# Refining a minibinder against an Immunity MXAN-0049 domain protein

The starting design was a 64-residue, three-helix minibinder set against an Immunity MXAN-0049 protein domain-containing protein from Flavobacteriales.

Target sequence: MNKYYVLKSLVDNEDYFAEKVNISEKGIYRESLSGVSLKSKNIKIELKKGKGKVKNNIENSLGIPIISELVSNSLLETCHNEIELYEVDVNMPTNSKYYFLNILDNIDAINFKDSLFVEIIPDTKVLSEVERLILDDFKIGSRQIFRLKHFNSEIIISQDLKNSLSKLQLSEFKFIPIEEFKYKAGTLNRY

Starting binder: MEKVIERLIDLAKTSADLEEALEYARLALRLIDYYAETSDDPEKVKQFQNEVDEVFEEIEEEMR

The two are predicted to dock like this:
């Protein structure tokens, strides 16, 4: 049984937070949650009205995943075919480039029989609460980073990717084992 | 189902809290995806998607 983790950001009071995110085309955020390639779009993303310490993850008003070049290089080494990276204008001096992370796999990998959850409408598999999240290893296969079709607000990573990212020793990321993950509407710090 | 989608979008538009607005919008998106798979109304799906996209656009332009 493979181990999986929910990738979360950790926020400090001093961390940079972009209060405004300019995205060049309508629908880009919605499509980024669906595992759709954005290469056909003219993506331009600009961050504004931010202050604080810039680290390897940039928090923002939309909660979209924006990562440093250091993190992006680690992802490219492990899962280059599973992601897309689009350079972001941080609109301030930095020592690094920053990228919007688009995840290409949105898979139906929840084991609903053994999971414990609440649906917003019965029999729709649209989850408003998750007490126990159990995944189906067969459906995941060899994927390193993906979203779940029926719960696509979260980024799921493999043990191999978690190990690679952990070597960077970054304080702004948290890796929650799937068996410890819980969700209830209103929870902070999500992608 | 349509009424629940409409209510979630309205809650997102009227929420005073940015994180709450994002959560309602994301829930609406997942329900819209289910609606798209189970209904024969592509025009209504596009309408719902446009409405949710407008919520995200408002968030990306200003704090609420």
């Amino acid at each position: 049984m493979n181990k999986y983790y929910v990738l979360k950001s950790l926020v400090d009071n001093e961390d940079y937070f972009a209060e405004k995110v300019n995205i060049s085309e309508k629908g880009i955020y919605r499509e980024s949650l669906s595992g759709v390639s954005l290469k056909s779009k003219n993506i331009k993303i600009e961050l504004k009205k931010g202050k604080g310490k810039v680290k390897n993850n940039i928090e923002n008003s939309l909660g979209i995943p924006i990562i440093s070049e250091l993190v992006s290089n680690s992802l490219l080494e492990t899962c280059h075919n599973e992601i897309e990276l689009y350079e972001v204008d941080v609109n301030m001096p930095t020592n690094s480039k920053y990228y919007f992370l688009n995840i290409l796999d949105n898979i139906d990998a929840i084991n609903f029989k053994d999971s414990l959850f609440v649906e917003i409408i019965p029999d729709t598999k649209v989850l408003s609460e998750v007490e126990r999240l159990i995944l189906d290893d067969f459906k995941i296969g060899s994927r390193q980073i993906f979203r779940l079709k029926h719960f696509n607000s979260e980024i799921i990573i493999s043990q191999d990717l978690k190990n690679s990212l952990s070597k960077l020793q970054l304080s702004e990321f948290k890796f929650i084992p799937i068996e410890e993950f819980k969700y209830k509407a209103g929870t902070l710090n999500r992608y | 189902m349509e009424k629940v989608i409409e209510r979630l979008i309205d809650l997102a538009k009227t929420s005073a809290d940015l994180e709450e607005a994002l959560e309602y919008a994301r829930l609406a998106l997942r329900l819209i995806d289910y609606y798209a798979e189970t209904s024969d109304d592509p025009e209504k799906v596009k309408q719902f998607q446009n409405e949710v996209d407008e919520v995200f656009e408002e968030i990306e332009e200003e704090m609420r």

All structures and changes in binding described here were computed, not measured.

Helix 2 lay across the target's loops. Binder Glu23, Arg26 and Arg30 hydrogen-bonded to their backbone, while binder Leu31 rested on target Ile121 and Val126. Helix 3 brought binder Asp53 into a salt bridge with target Arg30, Phe56 against target Tyr29, and Glu60 into a main-chain hydrogen bond with target Val21. Helix 1 leaned on target Ile120 and Ile121.

## Trial 1: L29D and M63Q

The L29D, M63Q variant was predicted to be a worse binder than the starting design. Binder Asp29 lay against target Arg30, as the leucine had, but formed no salt bridge. Binder Gln63 grazed target Lys49, where methionine had lacked a steady partner. Trading a nonpolar contact for an unpaired carboxylate may have been costly, although neither swap was tested alone. Both were dropped.

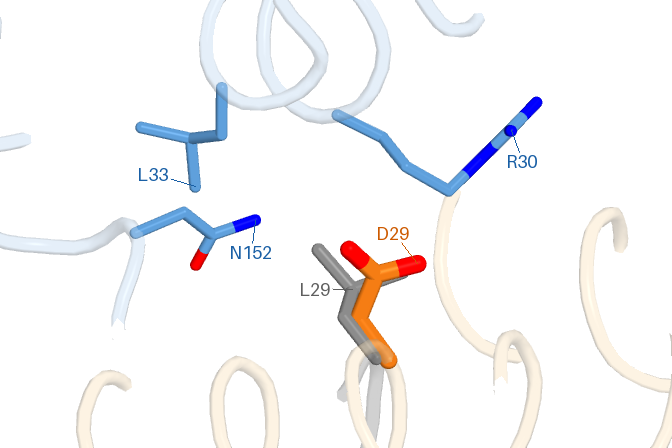
L29D, with the old side chain in gray, the new one in orange, and target Arg30, Leu33 and Asn152 in blue. Throughout, dashed lines are the polar contacts of just the one model drawn; only those that persist from model to model count as bonds in the text.

## Trial 2: L27F

With L27F, predicted affinity stayed about level. Binder Leu27 had only brushed target Val126 and Leu127, whereas the ring settled against both and reached target Ile120, Ser128, Ala185 and Leu188. The site evidently had room for an aromatic group, but the contacts do not explain why filling it brought no gain. The starting design was retained.

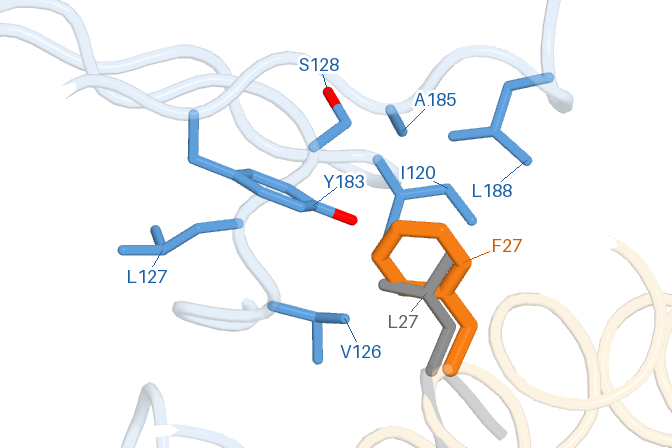
L27F among target Ile120, Val126, Leu127, Ser128, Ala185 and Leu188.

## Trial 3: R30Q

For R30Q, binding was expected to rise. Binder Arg30 had hydrogen-bonded to the backbone of target Leu127 and lain against Phe151 and Asn152. Glutamine instead touched target Val126 and bonded to the backbone of target Lys149 and Asn152, as well as to the Asn152 side chain.

An amide can both donate and accept hydrogen bonds, whereas arginine's side chain only donates. That versatility probably suited this loop, and removing a positive charge near target Lys149 may also have helped. This became the best design so far.

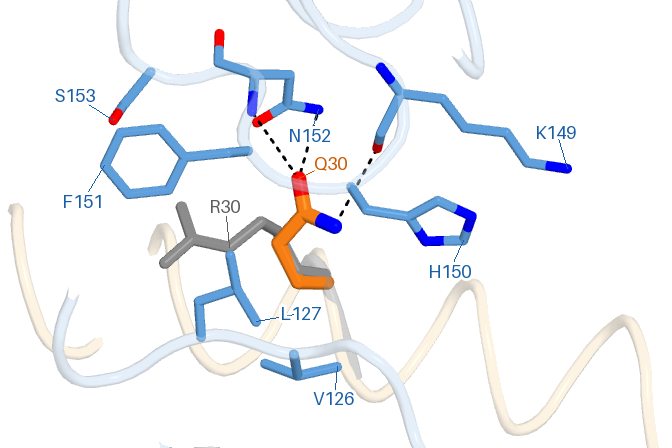
R30Q with target Val126, Leu127, Lys149, Phe151 and Asn152.

## Trial 4: I59F

Carrying I59F, the binder was modelled to hold the target much like the best design so far. Binder Ile59 had rested on target Leu62, and phenylalanine found no lasting contact. Meanwhile, binder Leu29 reached target Tyr29. Either the lost contact mattered little or the new one offset it. The swap was not kept.

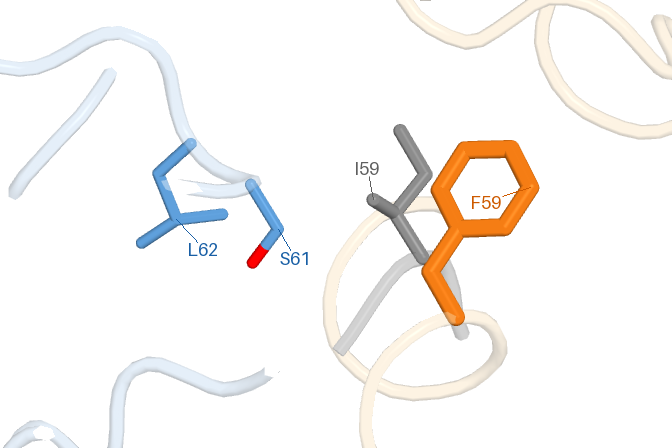
I59F beside target Ser61 and Leu62.

## Trial 5: E23D and E61K

The E23D, E61K variant was computed to be a better binder than the best design so far. Binder Glu23 had hydrogen-bonded to target Tyr183 and the Gly186 backbone; the shorter aspartate simply lay against Tyr183. Binder Lys61 skimmed target Lys20, where glutamate had made no regular contact. Elsewhere, binder Met1, Val4 and Tyr24 gained contacts with target Ile121, Ile120 and Gly186, respectively.

A shorter side chain may have let these other residues settle closer, but the credit cannot be divided between the swaps. Both were carried forward with R30Q.

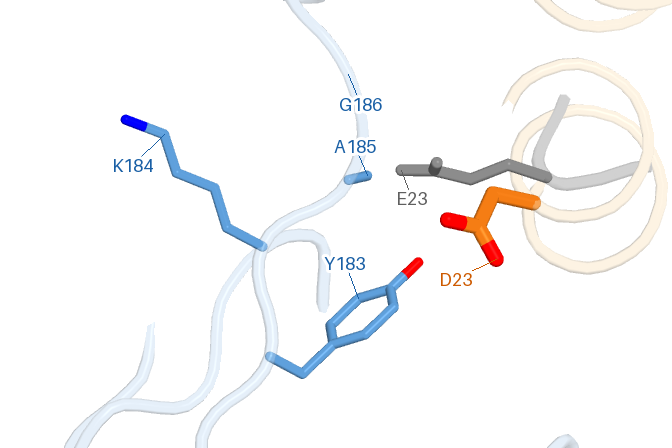
E23D with target Tyr183, Lys184, Ala185 and Gly186.

## Trial 6: L27P

With L27P, predicted affinity fell sharply. Binder Leu27 had by now rested on target Ile120 and Val126; proline touched Ile120 and Leu188. Binder Val4 and Leu8 lost target Ile120, and binder Leu22 lost target Leu62. Proline lacks the backbone amide hydrogen that a helix needs, so it probably distorted helix 2 and unsettled the surrounding interface. Leucine stayed.

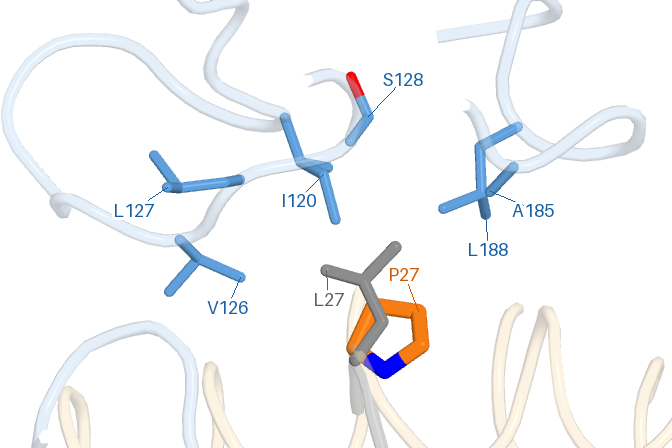
L27P among target Ile120, Val126 and Leu188.

## Trial 7: D10E and E60M

For D10E with E60M, binding was expected to hold. Binder position 10 had no stable contact with the target in either form. Binder Met60 preserved glutamate's main-chain bond to target Val21 and its contacts with Val21 and Leu62, and added target Ile23. Methionine matches these nonpolar neighbours, but losses elsewhere, including binder Leu27 against target Ile120, may have cancelled any benefit. Neither swap was adopted.

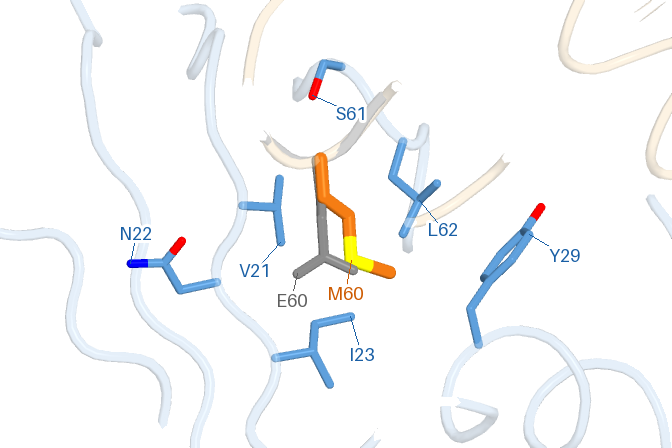
E60M with target Val21, Ile23, Tyr29 and Leu62.

## Trial 8: R26K and E60M

Carrying R26K and E60M, the binder was predicted to bind about as tightly as the best design so far. Binder Lys26 kept arginine's hydrogen bond to target Tyr29 and its contact with Leu33, but lost Ser153, suggesting that either long, basic donor could serve. Binder Met60 again met target Val21, Ile23 and Leu62, this time without the main-chain bond. The pair was set aside.

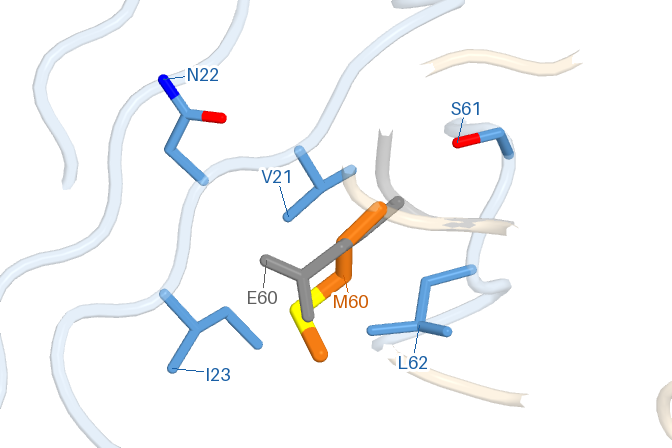
E60M beside target Val21, Ile23, Ser61 and Leu62.

## Trial 9: Q30F, E57W and K61E

The Q30F, E57W, K61E variant was predicted to be a far worse binder than the best design so far. Binder Phe30 touched target Val126 and Asn152 but could not reproduce glutamine's hydrogen bonds to Lys149 and Asn152. Binder Trp57 kept the contact with target Lys26 and added Glu25, while binder position 61 still only grazed target Lys20.

Leaving the loop's polar groups without a partner is a plausible cause, consistent with trial 3, although the other swaps may have contributed. All were discarded.

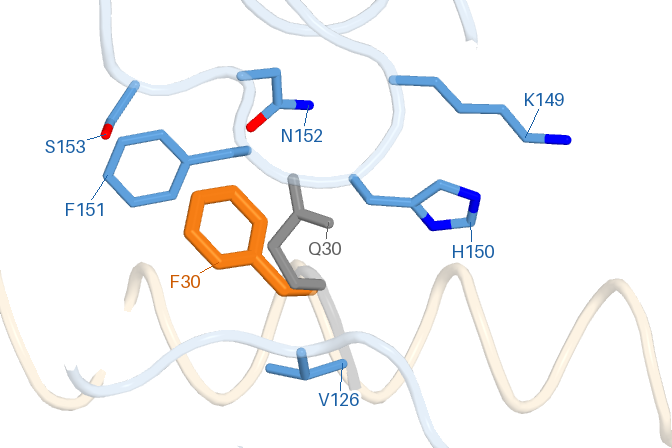
Q30F with target Val126, Lys149, Phe151 and Asn152.

## Trial 10: E60M

With E60M alone, predicted affinity was essentially flat. Binder Met60 retained the main-chain bond to target Val21 and added contact with Ile23, while binder Arg26 lost target Leu33 and binder Leu27 lost target Ile120. The patch seemed to accept either glutamate's methylene groups or methionine's thioether chain. The best design so far was unchanged.

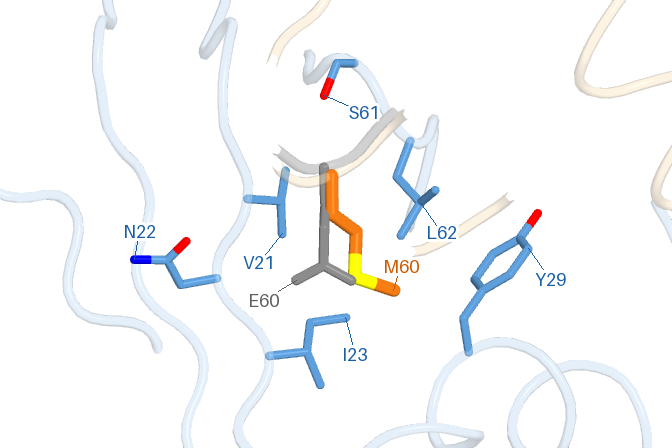
E60M among target Val21, Asn22, Ile23 and Leu62.

## Trial 11: L18T, E60M and M63P

For L18T, E60M and M63P together, binding was expected to rise. Binder Leu18 had pressed on target Ser61, which the smaller threonine scarcely reached. Binder Pro63 took up contact with that serine while keeping methionine's contact with target Glu19. Binder Met60 again added target Ile23.

Because E60M alone had been neutral, the gain probably required one or both of its companions. Position 63 lay in the terminal loop, where proline could restrain the chain without interrupting a helix. All three swaps entered the best design so far.

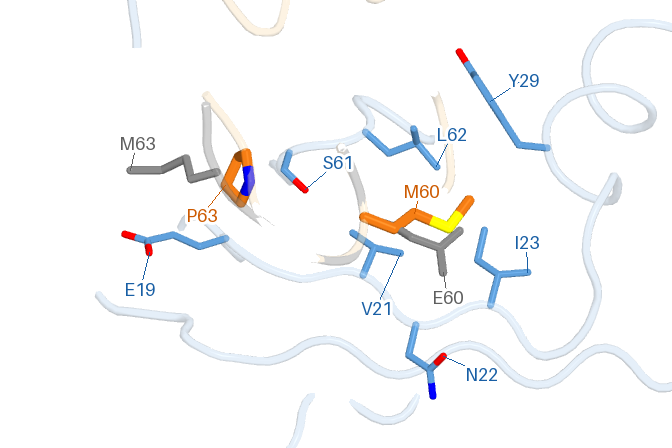
E60M and M63P with target Glu19, Val21, Ile23, Ser61 and Leu62.

## Trial 12: Q49I and F56Y

Carrying Q49I and F56Y, the binder was modelled to bind much like the best design so far. Binder Ile49 lay against target Arg30, as glutamine had. Binder Tyr56 stayed on target Tyr29 but exchanged Leu62 for Arg30. Binder Arg26 also moved its hydrogen bond from target Tyr29 to Asn152. These looked like roughly even trades, and neither swap was kept.

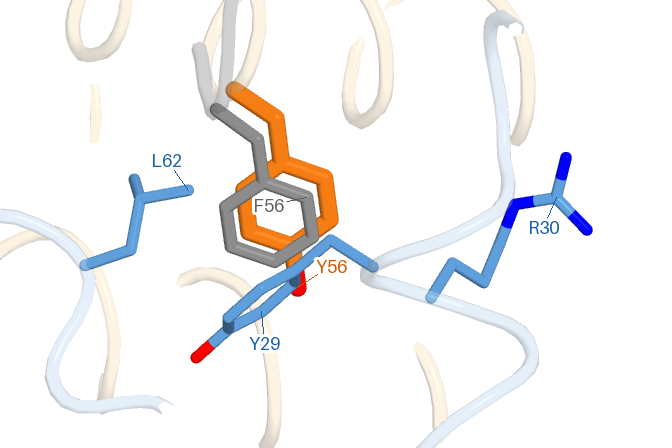
F56Y with target Tyr29, Arg30 and Leu62.

## Trial 13: Q49I, N50D and F56Y

The Q49I, N50D, F56Y variant was computed to be about as good a binder as the best design so far. Binder Ile49 and Tyr56 repeated their contacts from the previous trial. Binder Asp50, like asparagine, made only glancing contact with target Lys26, so the added charge apparently was not placed to form a salt bridge. None was carried forward.

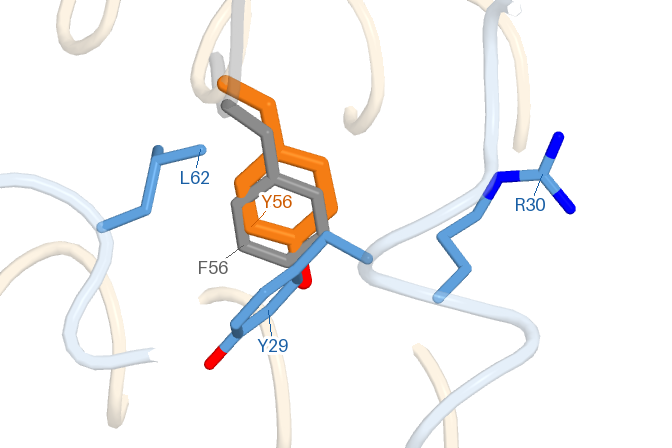
F56Y beside target Tyr29, Arg30 and Leu62.

## Trial 14: L8E and Y34W

With L8E and Y34W, predicted affinity went down. Binder Leu8 had lightly touched target Ile120, and glutamate made no steady contact. Binder Trp34 rested on target Thr124, as tyrosine had. Nearby, binder Leu31 lost target Ile121, and binder Gln30 lost its bond to the target Asn152 backbone. The new charge, the larger ring or both may have disturbed the seating of helix 2. Both swaps were dropped.

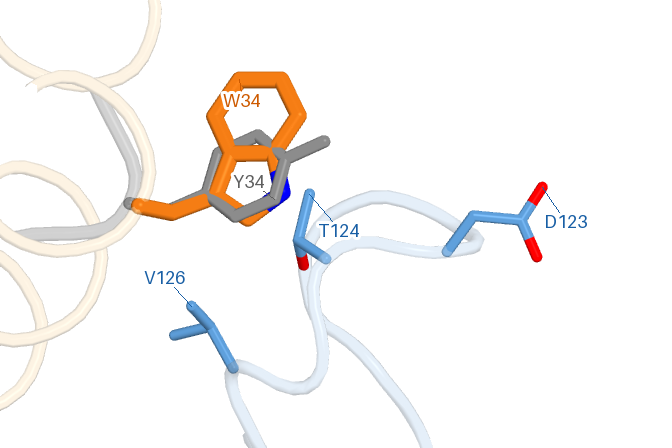
Y34W with target Asp123, Thr124 and Val126.

## Trial 15: L29I and L31Q

For L29I with L31Q, binding was expected to fall. Binder Ile29 kept target Arg30 and added Tyr29 and Leu33. Binder Leu31, however, had covered target Ile120, Ile121 and Val126, of which glutamine retained only Val126. Binder Met1 also lost target Ile121. A polar amide probably suited this hydrophobic patch poorly, though its effect was not isolated. Neither swap was kept.

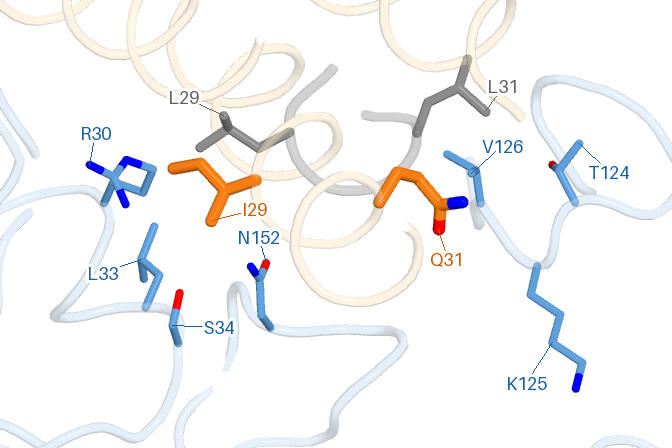
L31Q and L29I with target Arg30, Leu33, Thr124 and Val126.

## The resulting design

The overall best design came from trial 11 and carried L18T, E23D, R30Q, E60M, E61K and M63P. It was predicted to bind far better than the start, with a confidently modelled interface.

Final binder: MEKVIERLIDLAKTSADTEEALDYARLALQLIDYYAETSDDPEKVKQFQNEVDEVFEEIMKEPR

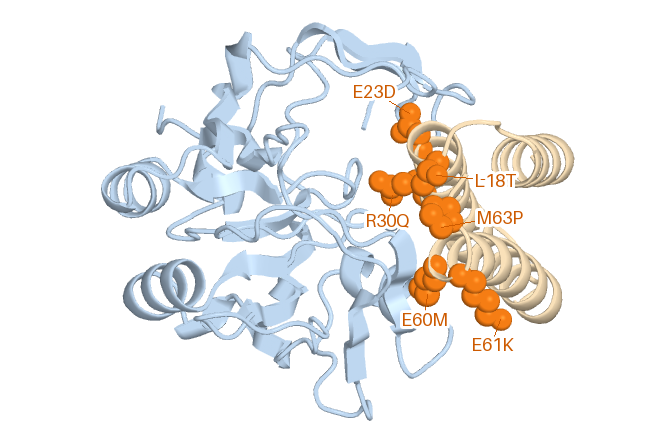
The final complex, with the target in pale blue, the binder in pale orange and the side chains that differ from the start as orange spheres.

## What this target wants from a binder

The predictions favored a helix 2 that offered hydrogen bonds to the target's loops and nonpolar side chains to its hydrophobic patches. The clearest preference was for glutamine at binder position 30, which in the final complex bonded to the backbone of target Lys149, Phe151 and Asn152. Around it, the favored binder had leucine at 31 for target Ile120, Ile121 and Val126, and a long, basic donor at 26 for target Tyr29. Binder Asp23, introduced with Lys61, ultimately hydrogen-bonded to target Tyr183 and the Gly186 backbone.

On helix 3, the favored arrangement paired binder Asp53 and Glu54 with target Arg30 and Lys26, although neither acid was varied. It placed an aromatic ring at binder position 56 against target Tyr29, and a long side chain at 60 beside target Val21. Binder Thr18 and Pro63 were favored as a set with Met60.

The predictions argued most directly against proline within helix 2. Combined swaps also cautioned against phenylalanine at binder position 30, polar replacements for Leu29 or Leu31, and Glu8 together with Trp34. Added bulk at 27 or 59 brought no predicted gain, even where it enlarged the contact.